Mutations in a minibinder designed against a phospholipid transport protein

The target was the phospholipid transport system transporter-binding protein of Nitrosomonas halophila, shown here possibly as a single domain: MTDGLENSVSVADDQLIVDGPILFENVMRVMQAGVVRIGGRRLEVDFTHVTEVDSSAVSMLLEWLRTAQAKGCQLRLVNLPENLRSLIKLYDVVDLLPLDDRNPS

The starting design was an 85-residue minibinder: SKFFEEKKELIKKYLLFIFDEFRKSGNRLDVLKVMAYIKSLAKDDEDREILVDILIVVFLFQDLPPDELKDYFKEFIERLEELFE

Predicted starting complex, target first:
């Protein structure tokens, strides 16, 4: 039974879809869902239906990046909401995150 | 000043936990464990935002030797004190 903040995570072979808020109260559940899936060749995380974020979402993205790099998984983040993009800029981590797929330079 | 002294105690306790966990984990920060500790330590949203901000900074600089990281956070604490005079 879920109490407090609700979100849902949908998973296919190489896709993770996050619905609802990513806030401190629920970010650990969302973070774990991604970490578990980062083990194949690639993973695309779709933020289309994310409603709210706070700075804990940035911590989540960085942990996913570290996990993906350690496992050789090509991580891709798509459809980020504007407030998450603003936080990413605030922490000056735009260049670290896989917001496009040109990375294997 | 009194407000800063309360936050200083909170941040000190948190940093001691972080650096202890960092050593135990072989220099790889366990973000989920740190998040759980923040949940138990923070009394309100303001505390949470401060501690999460520190987590992001520690994560970004986790490749630094522990002594340099401690010095970095010493300077961070001193700068906060200057801002909250």
């Amino acid at each position: 039974m879920t109490d407090g903040l609700e979100n849902s995570v949908s998973v296919a072979d190489d896709q993770l879809i996050v619905d609802g808020p990513i806030l401190f109260e629920n970010v650990m559940r969302v973070m774990q869902a991604g970490v578990v899936r980062i083990g194949g060749r690639r993973l695309e995380v779709d933020f289309t239906h994310v409603t709210e974020v706070d700075s804990s979402a940035v911590s989540m993205l960085l942990e996913w990046l570290r996990t993906a790099q350690a496992k050789g998984c090509q991580l891709r983040l798509v459809n980020l909401p504007e407030n998450l993009r603003s936080l990413i800029k605030l922490y000056d981590v735009v260049d670290l995150l896989p917001l496009d797929d040109r990375n294997p330079s | 000043s009194k407000f800063f002294e309360e936050k200083k105690e909170l941040i000190k306790k948190y940093l001691l936990f972080i650096f202890d966990e960092f050593r135990k984990s072989g220099n790889r920060l366990d973000v989920l464990k740190v998040m759980a500790y923040i949940k138990s330590l923070a009394k309100d949203d303001e505390d949470r935002e401060i501690l999460v901000d520190i987590l992001i900074v520690v994560f970004l600089f986790q490749d630094l030797p522990p002594d340099e990281l401690k010095d970095y956070f010493k300077e961070f604490i001193e700068r906060l004190e200057e801002l909250f005079e």

The binder's second helix lay against target F24, V27, M28 and M31, and its third ran along target S55 to R66, also reaching Y91 and V93. Structures and binding changes alike were computed by a prediction model, with no laboratory measurement. Each variant mutated the incumbent, the best design so far, and was compared with it.

1. The first variant changed R to S at position 28, L to A at 32 and L to F at 55. R28 had lain against target R66, L32 against M28, M31 and Q32, while L55 grazed S59. The modelled interface deteriorated sharply, leaving no reliable pose. Alanine may have left the methionines poorly covered.

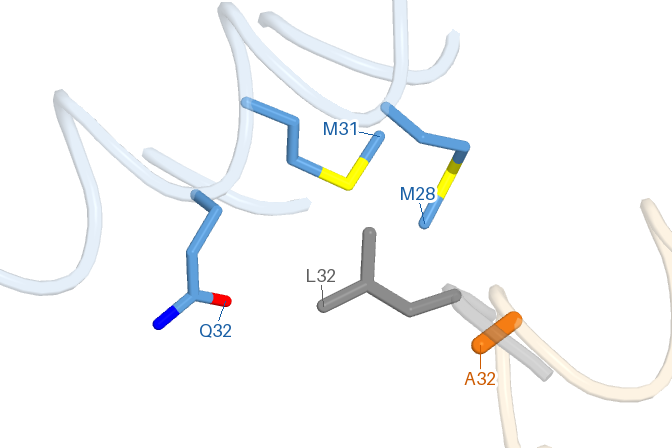
Binder L32A beside target M28, M31 and Q32, with the old side chain gray, the new one orange and target residues blue. Only one of the repeated predictions is pictured each time, with dashes for its possible hydrogen bonds; only those that persist from model to model count as bonds in the text.

2. V to I at position 31 accompanied I to L at 56 and F to Y at 59. V31 had touched target M31 and E63; I56, target S55, V58, S59 and Y91; and F59, target L62, E63 and R66. Predicted binding was greatly reduced and the placement uncertain, although all three mutations were conservative.

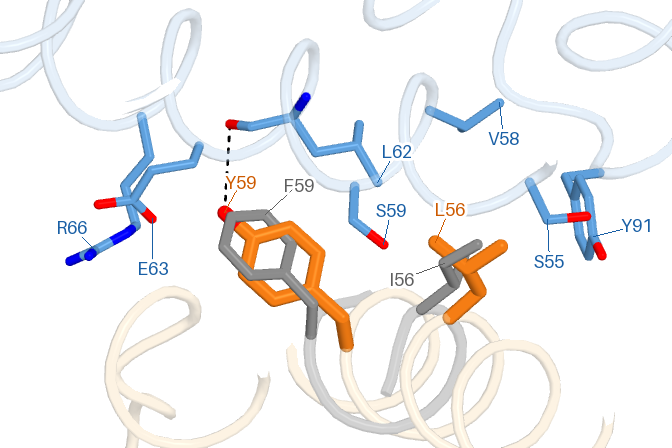
I56L and F59Y with target S55, V58, S59, L62, E63, R66 and Y91.

3. R to W at position 28, beside target R66, was paired with I to L at 56, beside V58 and Y91. The variant scored far below the incumbent and lacked a dependable pose. Removing a like-charge pairing evidently could not offset the added bulk or altered branching.

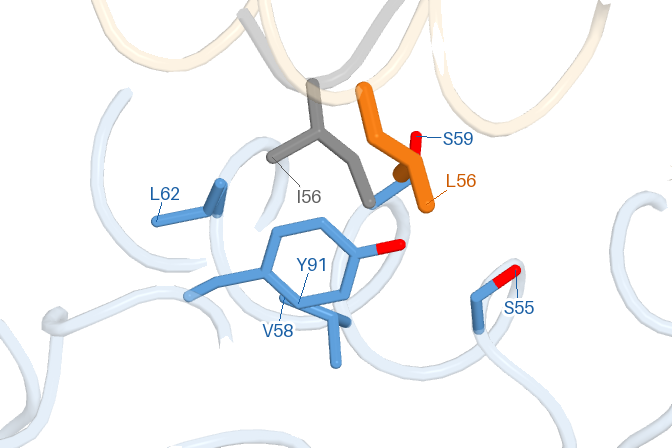
I56L superimposed on the incumbent's pose, with target S55, V58, S59, L62 and Y91.

4. I to L at position 56 and F to Y at 59, facing target V58 and L62 respectively, were tested alone as a pair. The predicted effect was strongly negative, with no settled pose. Variant 2 had therefore not needed its position 31 mutation to lose ground.

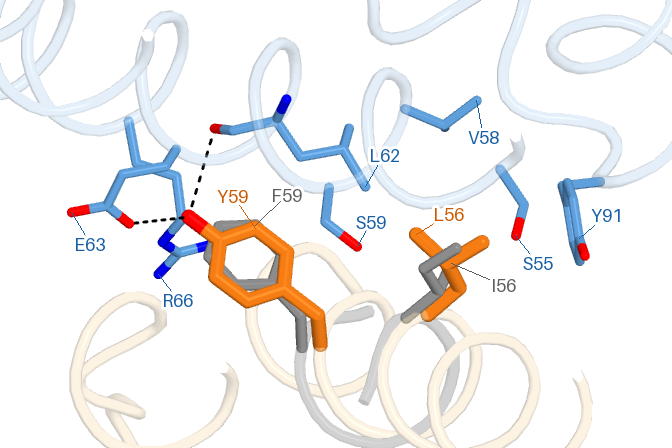
I56L and F59Y near target S55, V58, S59, L62 and Y91.

5. This variant changed L to V at position 32, I to W at 56 and L to V at 60. The originals had contacted target M28, V58 and V93, respectively, among others. A much weaker binder was expected, and no pose was trustworthy. Tryptophan was plausibly too large for the space beside target Y91.

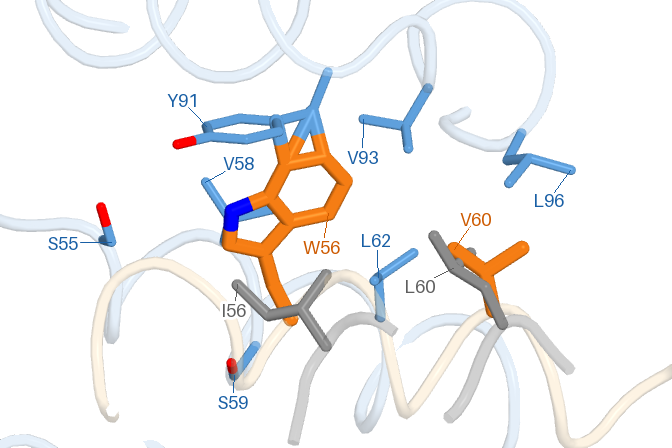
I56W and L60V with target V58, L62, Y91, V93 and L96.

6. R to L at position 48, which had rested on target F24, came with L to N at 60, which had met L62 and V93. The modelled interface deteriorated severely and the binder's location became unclear. Polar asparagine probably suited those nonpolar partners poorly.

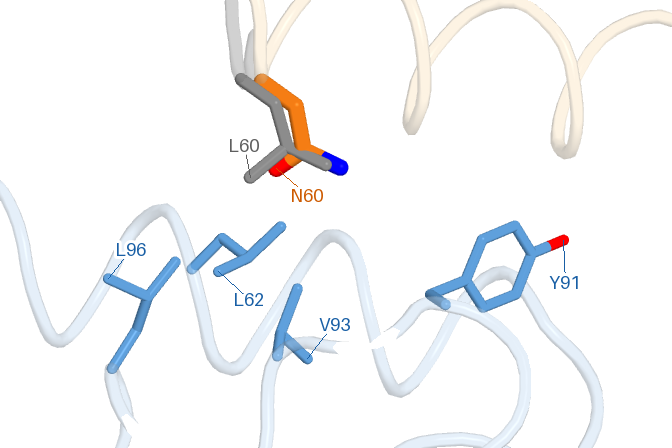
L60N overlaid on the incumbent's pose, with target L62, Y91, V93 and L96.

7. M to L at position 35 was combined with K to W at 39. M35 had nestled among target V27, M28, M31 and S56, and K39 against F24. Predicted binding fell steeply, without a credible pose. Either bulkier shape may have fitted worse than the flexible chain it replaced.

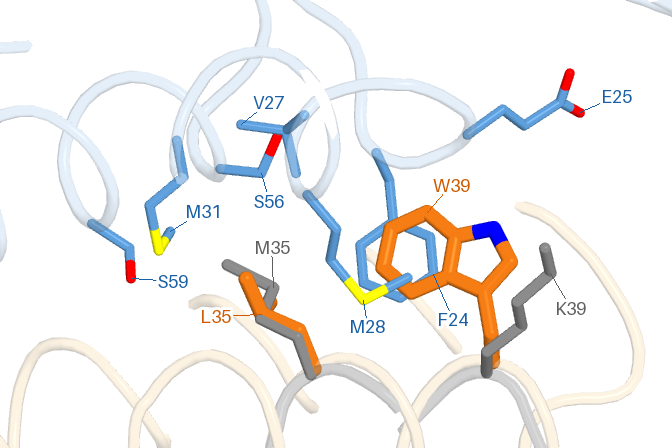
M35L and K39W overlaid on the incumbent's pose, near target F24, V27, M28 and M31.

8. The mutations were L to E at position 32, against target M28 and M31, and F to L at 59, against L62, E63 and R66. The variant scored below the incumbent, its docking unresolved. A charge beside the methionines was a likely liability.

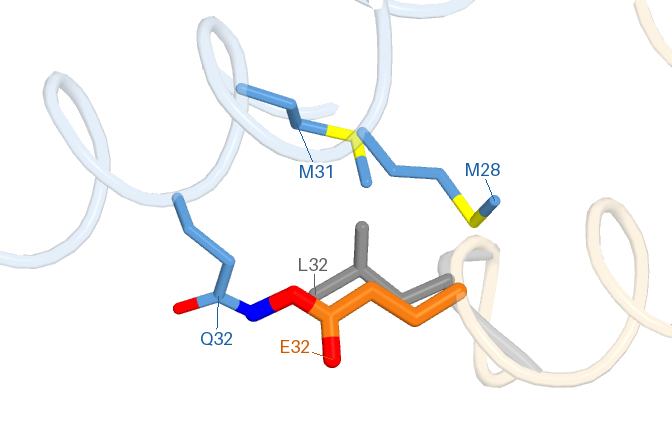
L32E with target M28, M31 and Q32.

9. R to W at position 28, next to target R66, joined I to Y at 38, next to F24. The predicted effect was heavily negative, and no convincing pose emerged. Either large ring could have crowded the interface.

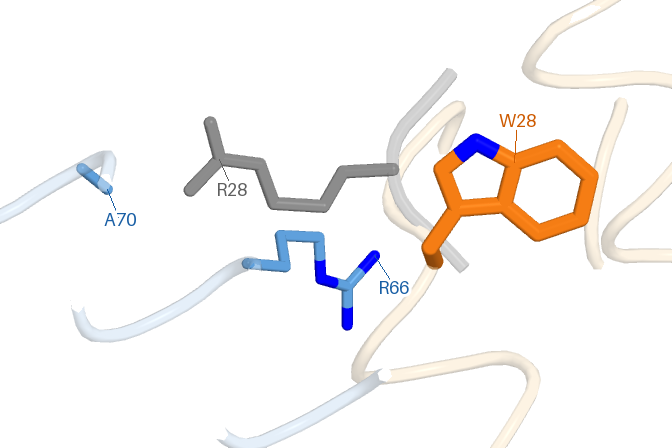
R28W placed on the incumbent's pose, with target R66 and A70.

10. The variant carried L to Q at position 32, I to L at 38 and I to M at 56, previously contacting target M28, F24 and Y91, respectively. It was expected to bind far more weakly and could not be placed reliably. Added polarity at 32 or lost beta-branching may have contributed.

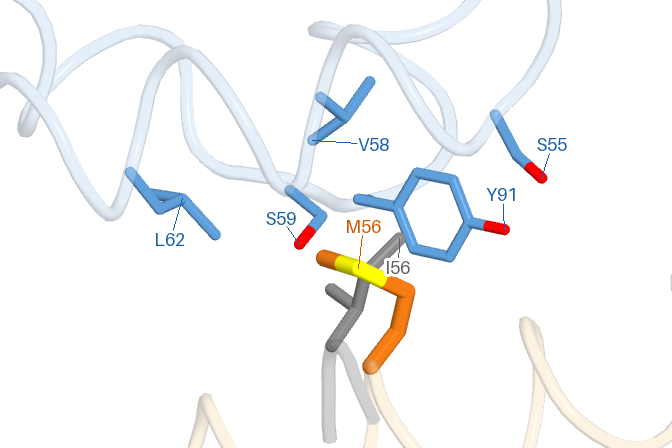
I56M placed on the incumbent's pose, with target S55, V58, S59, L62 and Y91.

11. A to K at position 36 and L to G at 55 accompanied I to V at 56. A36 and L55 had only brushed target M28 and S59, whereas I56 sat against V58 and Y91. Predicted binding was reduced and the pose doubtful. Glycine may have destabilized the third helix.

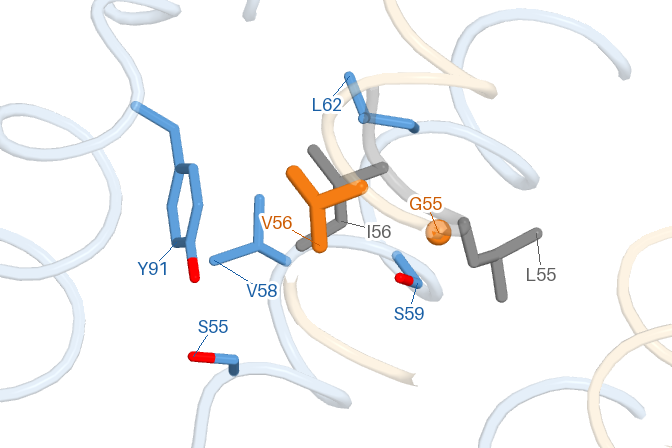
I56V and L55G with target S55, V58, S59, L62 and Y91.

12. Here L became K at position 29, L became T at 32 and E became L at 49. L29's backbone had hydrogen-bonded to target R66, L32 had covered M28 and M31, and E49 had no consistent partner. The modelled interface deteriorated, with no firm pose. Position 32 again seemed to prefer leucine, although it was never mutated alone.

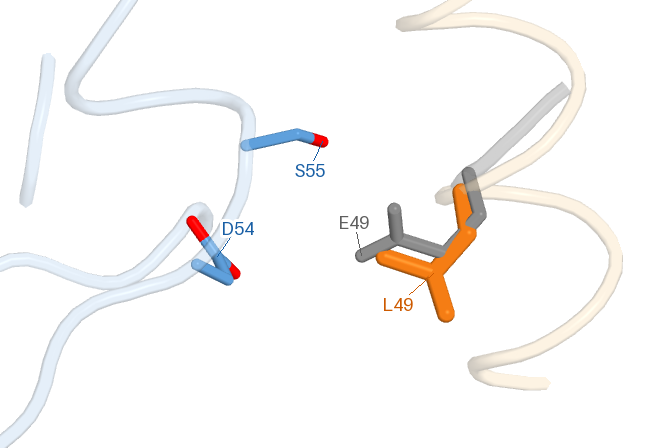
E49L superimposed on the incumbent's pose, with target D54 and S55.

13. D to T at position 53 was paired with D to F at 63. D53 had hydrogen-bonded to target Y91, while D63 made no lasting contact. Predicted binding was improved, and this variant became the incumbent. T53 kept the hydrogen bond and also leaned against Y91, while F63 reached target L65, R66 and L96. Replacing carboxylates with nonpolar surface probably helped, though neither mutation was isolated.

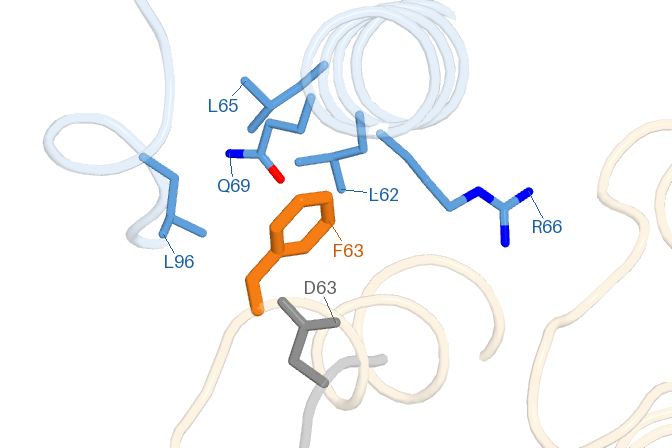
D63F, with the old binder overlaid on the new pose, near target L62, L65, R66, Q69 and L96.

14. With T53 and F63 retained, L went to A at position 32, I to M at 56 and F to Y at 59, facing target M28, V58 and L62, respectively. The variant scored far below the incumbent, without a reliable pose. Each mutation had accompanied earlier losses, and the new background did not rescue the combination.

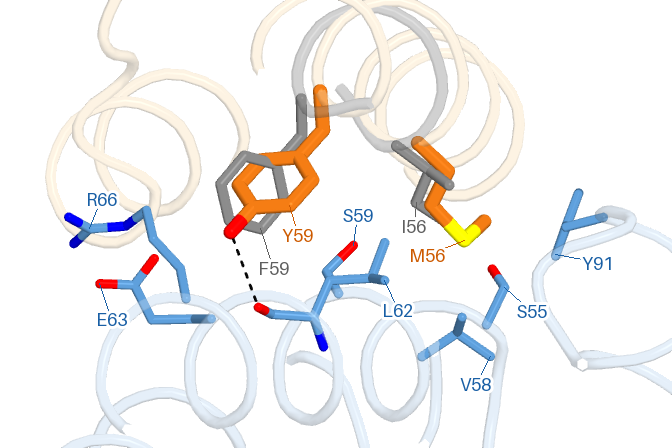
I56M and F59Y with target S55, V58, S59, L62, E63, R66 and Y91.

15. I to V at position 56, F to L at 59 and L to I at 60 altered residues that had contacted target V58 and Y91, L62 to R66, and L62 and V93, respectively. The modelled interface improved greatly, making this the incumbent. V56 kept its partners, L59 settled on target S59 and L62, and I60 added Y91. Binder L55, F63 and L83 gained target S59, L62 and L90, respectively, while L32 lost target M31 and E49 lost a hydrogen bond to target S55. Smaller side chains perhaps let the helix seat better. V56 and L59 had each appeared in losing variants, so context apparently mattered.

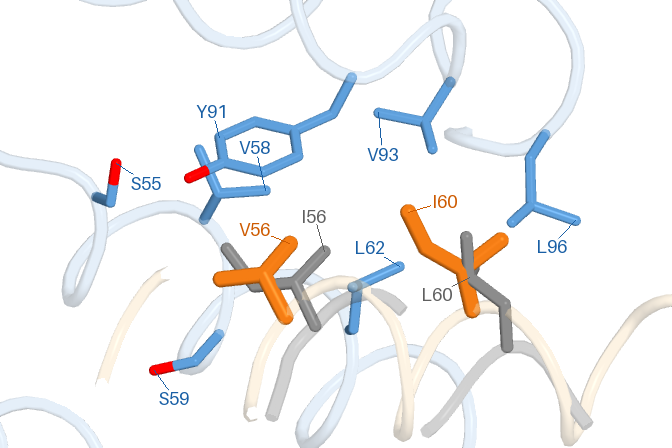
I56V and L60I with target S55, V58, S59, L62, Y91 and V93.

16. On this background, V to A at position 31 came with M to F at 35. V31 had touched target M31 and E63, and M35 target F24, V27, M28 and M31. The predicted effect was negative. A31 kept its partners and F35 added target S56 and S59, but binder V56 lost target S55, I60 lost Y91, and D30 approached the like-charged target E63. The ring may have displaced the third helix.

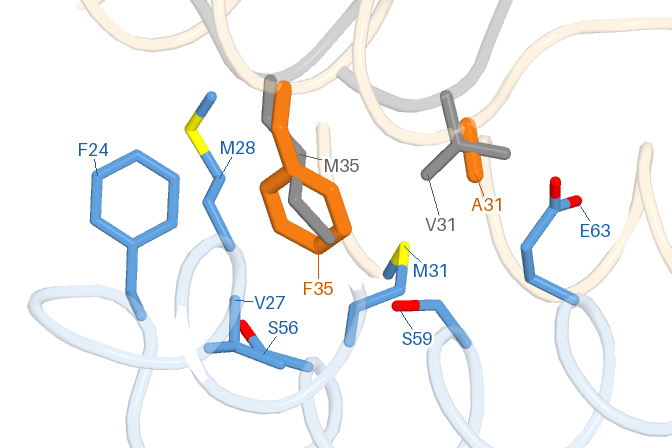
M35F and V31A with target F24, V27, M28, M31, S56, S59 and E63.

17. I to L at position 38, on target F24, was combined with Q to M at 62, which by now only skimmed R66. A much weaker binder was expected. Both new residues kept those contacts, and binder R28 lost its packing against target R66, which hardly explained so large a drop.

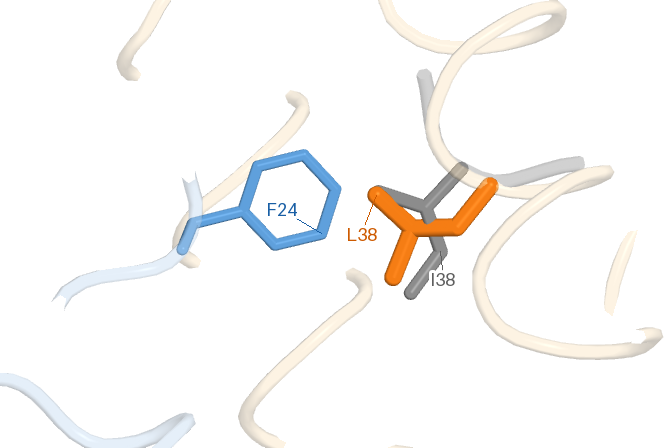
I38L beside target F24.

18. T to R at position 53 accompanied F to I at 63. T53 had bonded to and rested on target Y91, and F63 had spanned L62, L65, R66, Q69 and L96. The variant scored below the incumbent. R53 merely grazed target S55 and Y91, and I63 lost Q69. Binder V56 lost target S55, I60 lost Y91, and R79 exchanged a hydrogen bond to target L90's backbone for a salt bridge with D92. Looser packing around Y91 plausibly outweighed that bridge.

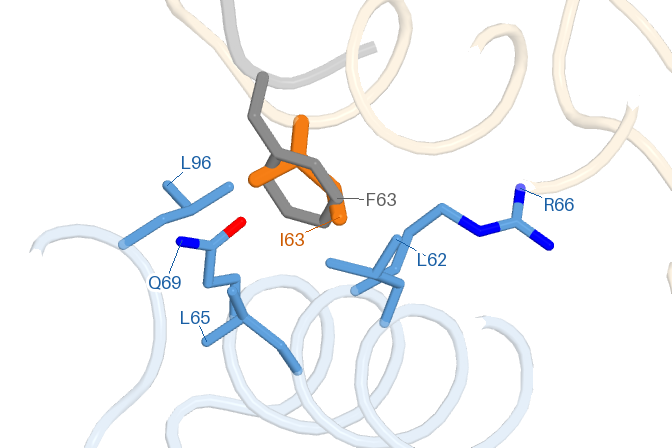
F63I with target L62, L65, R66, Q69 and L96.

Variant 15 was the best overall, carrying T53, V56, L59, I60 and F63. Its interface was confidently modelled and ranked far above the start: SKFFEEKKELIKKYLLFIFDEFRKSGNRLDVLKVMAYIKSLAKDDEDREILVTILVVVLIFQFLPPDELKDYFKEFIERLEELFE

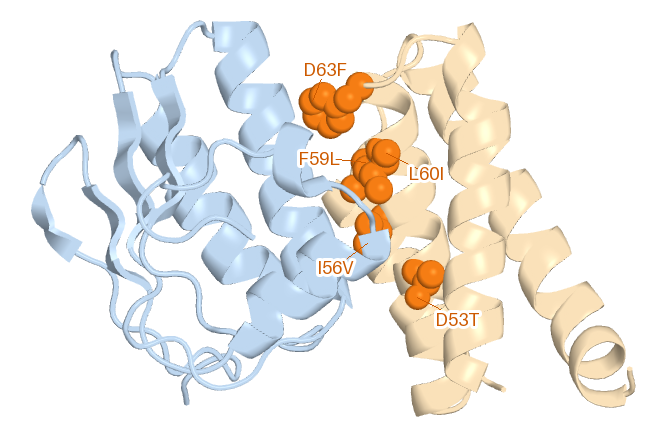
The final complex, with the target pale blue, the binder pale orange and side chains differing from the start as orange spheres.

The predictions favored a mainly nonpolar third helix, with compact V56, L59 and I60 along target S55 to L62, and aromatic F63 over L65 and L96. Target Y91 was a hub, met by a small hydrogen-bonding T53, by V56 and I60, and by Y72 and F76 of the binder's fourth helix. On the second helix, the predictions favored keeping V31, L32, flexible M35 and I38 against the target's F24 to M31 patch. They disfavored variants with leucine, methionine or tryptophan at 56, tyrosine at 59, small or polar residues at 32, asparagine at 60, arginine at 53, or large rings at 28, 35, 38 or 39. Because mutations always came in groups, these single-position preferences remained inferences.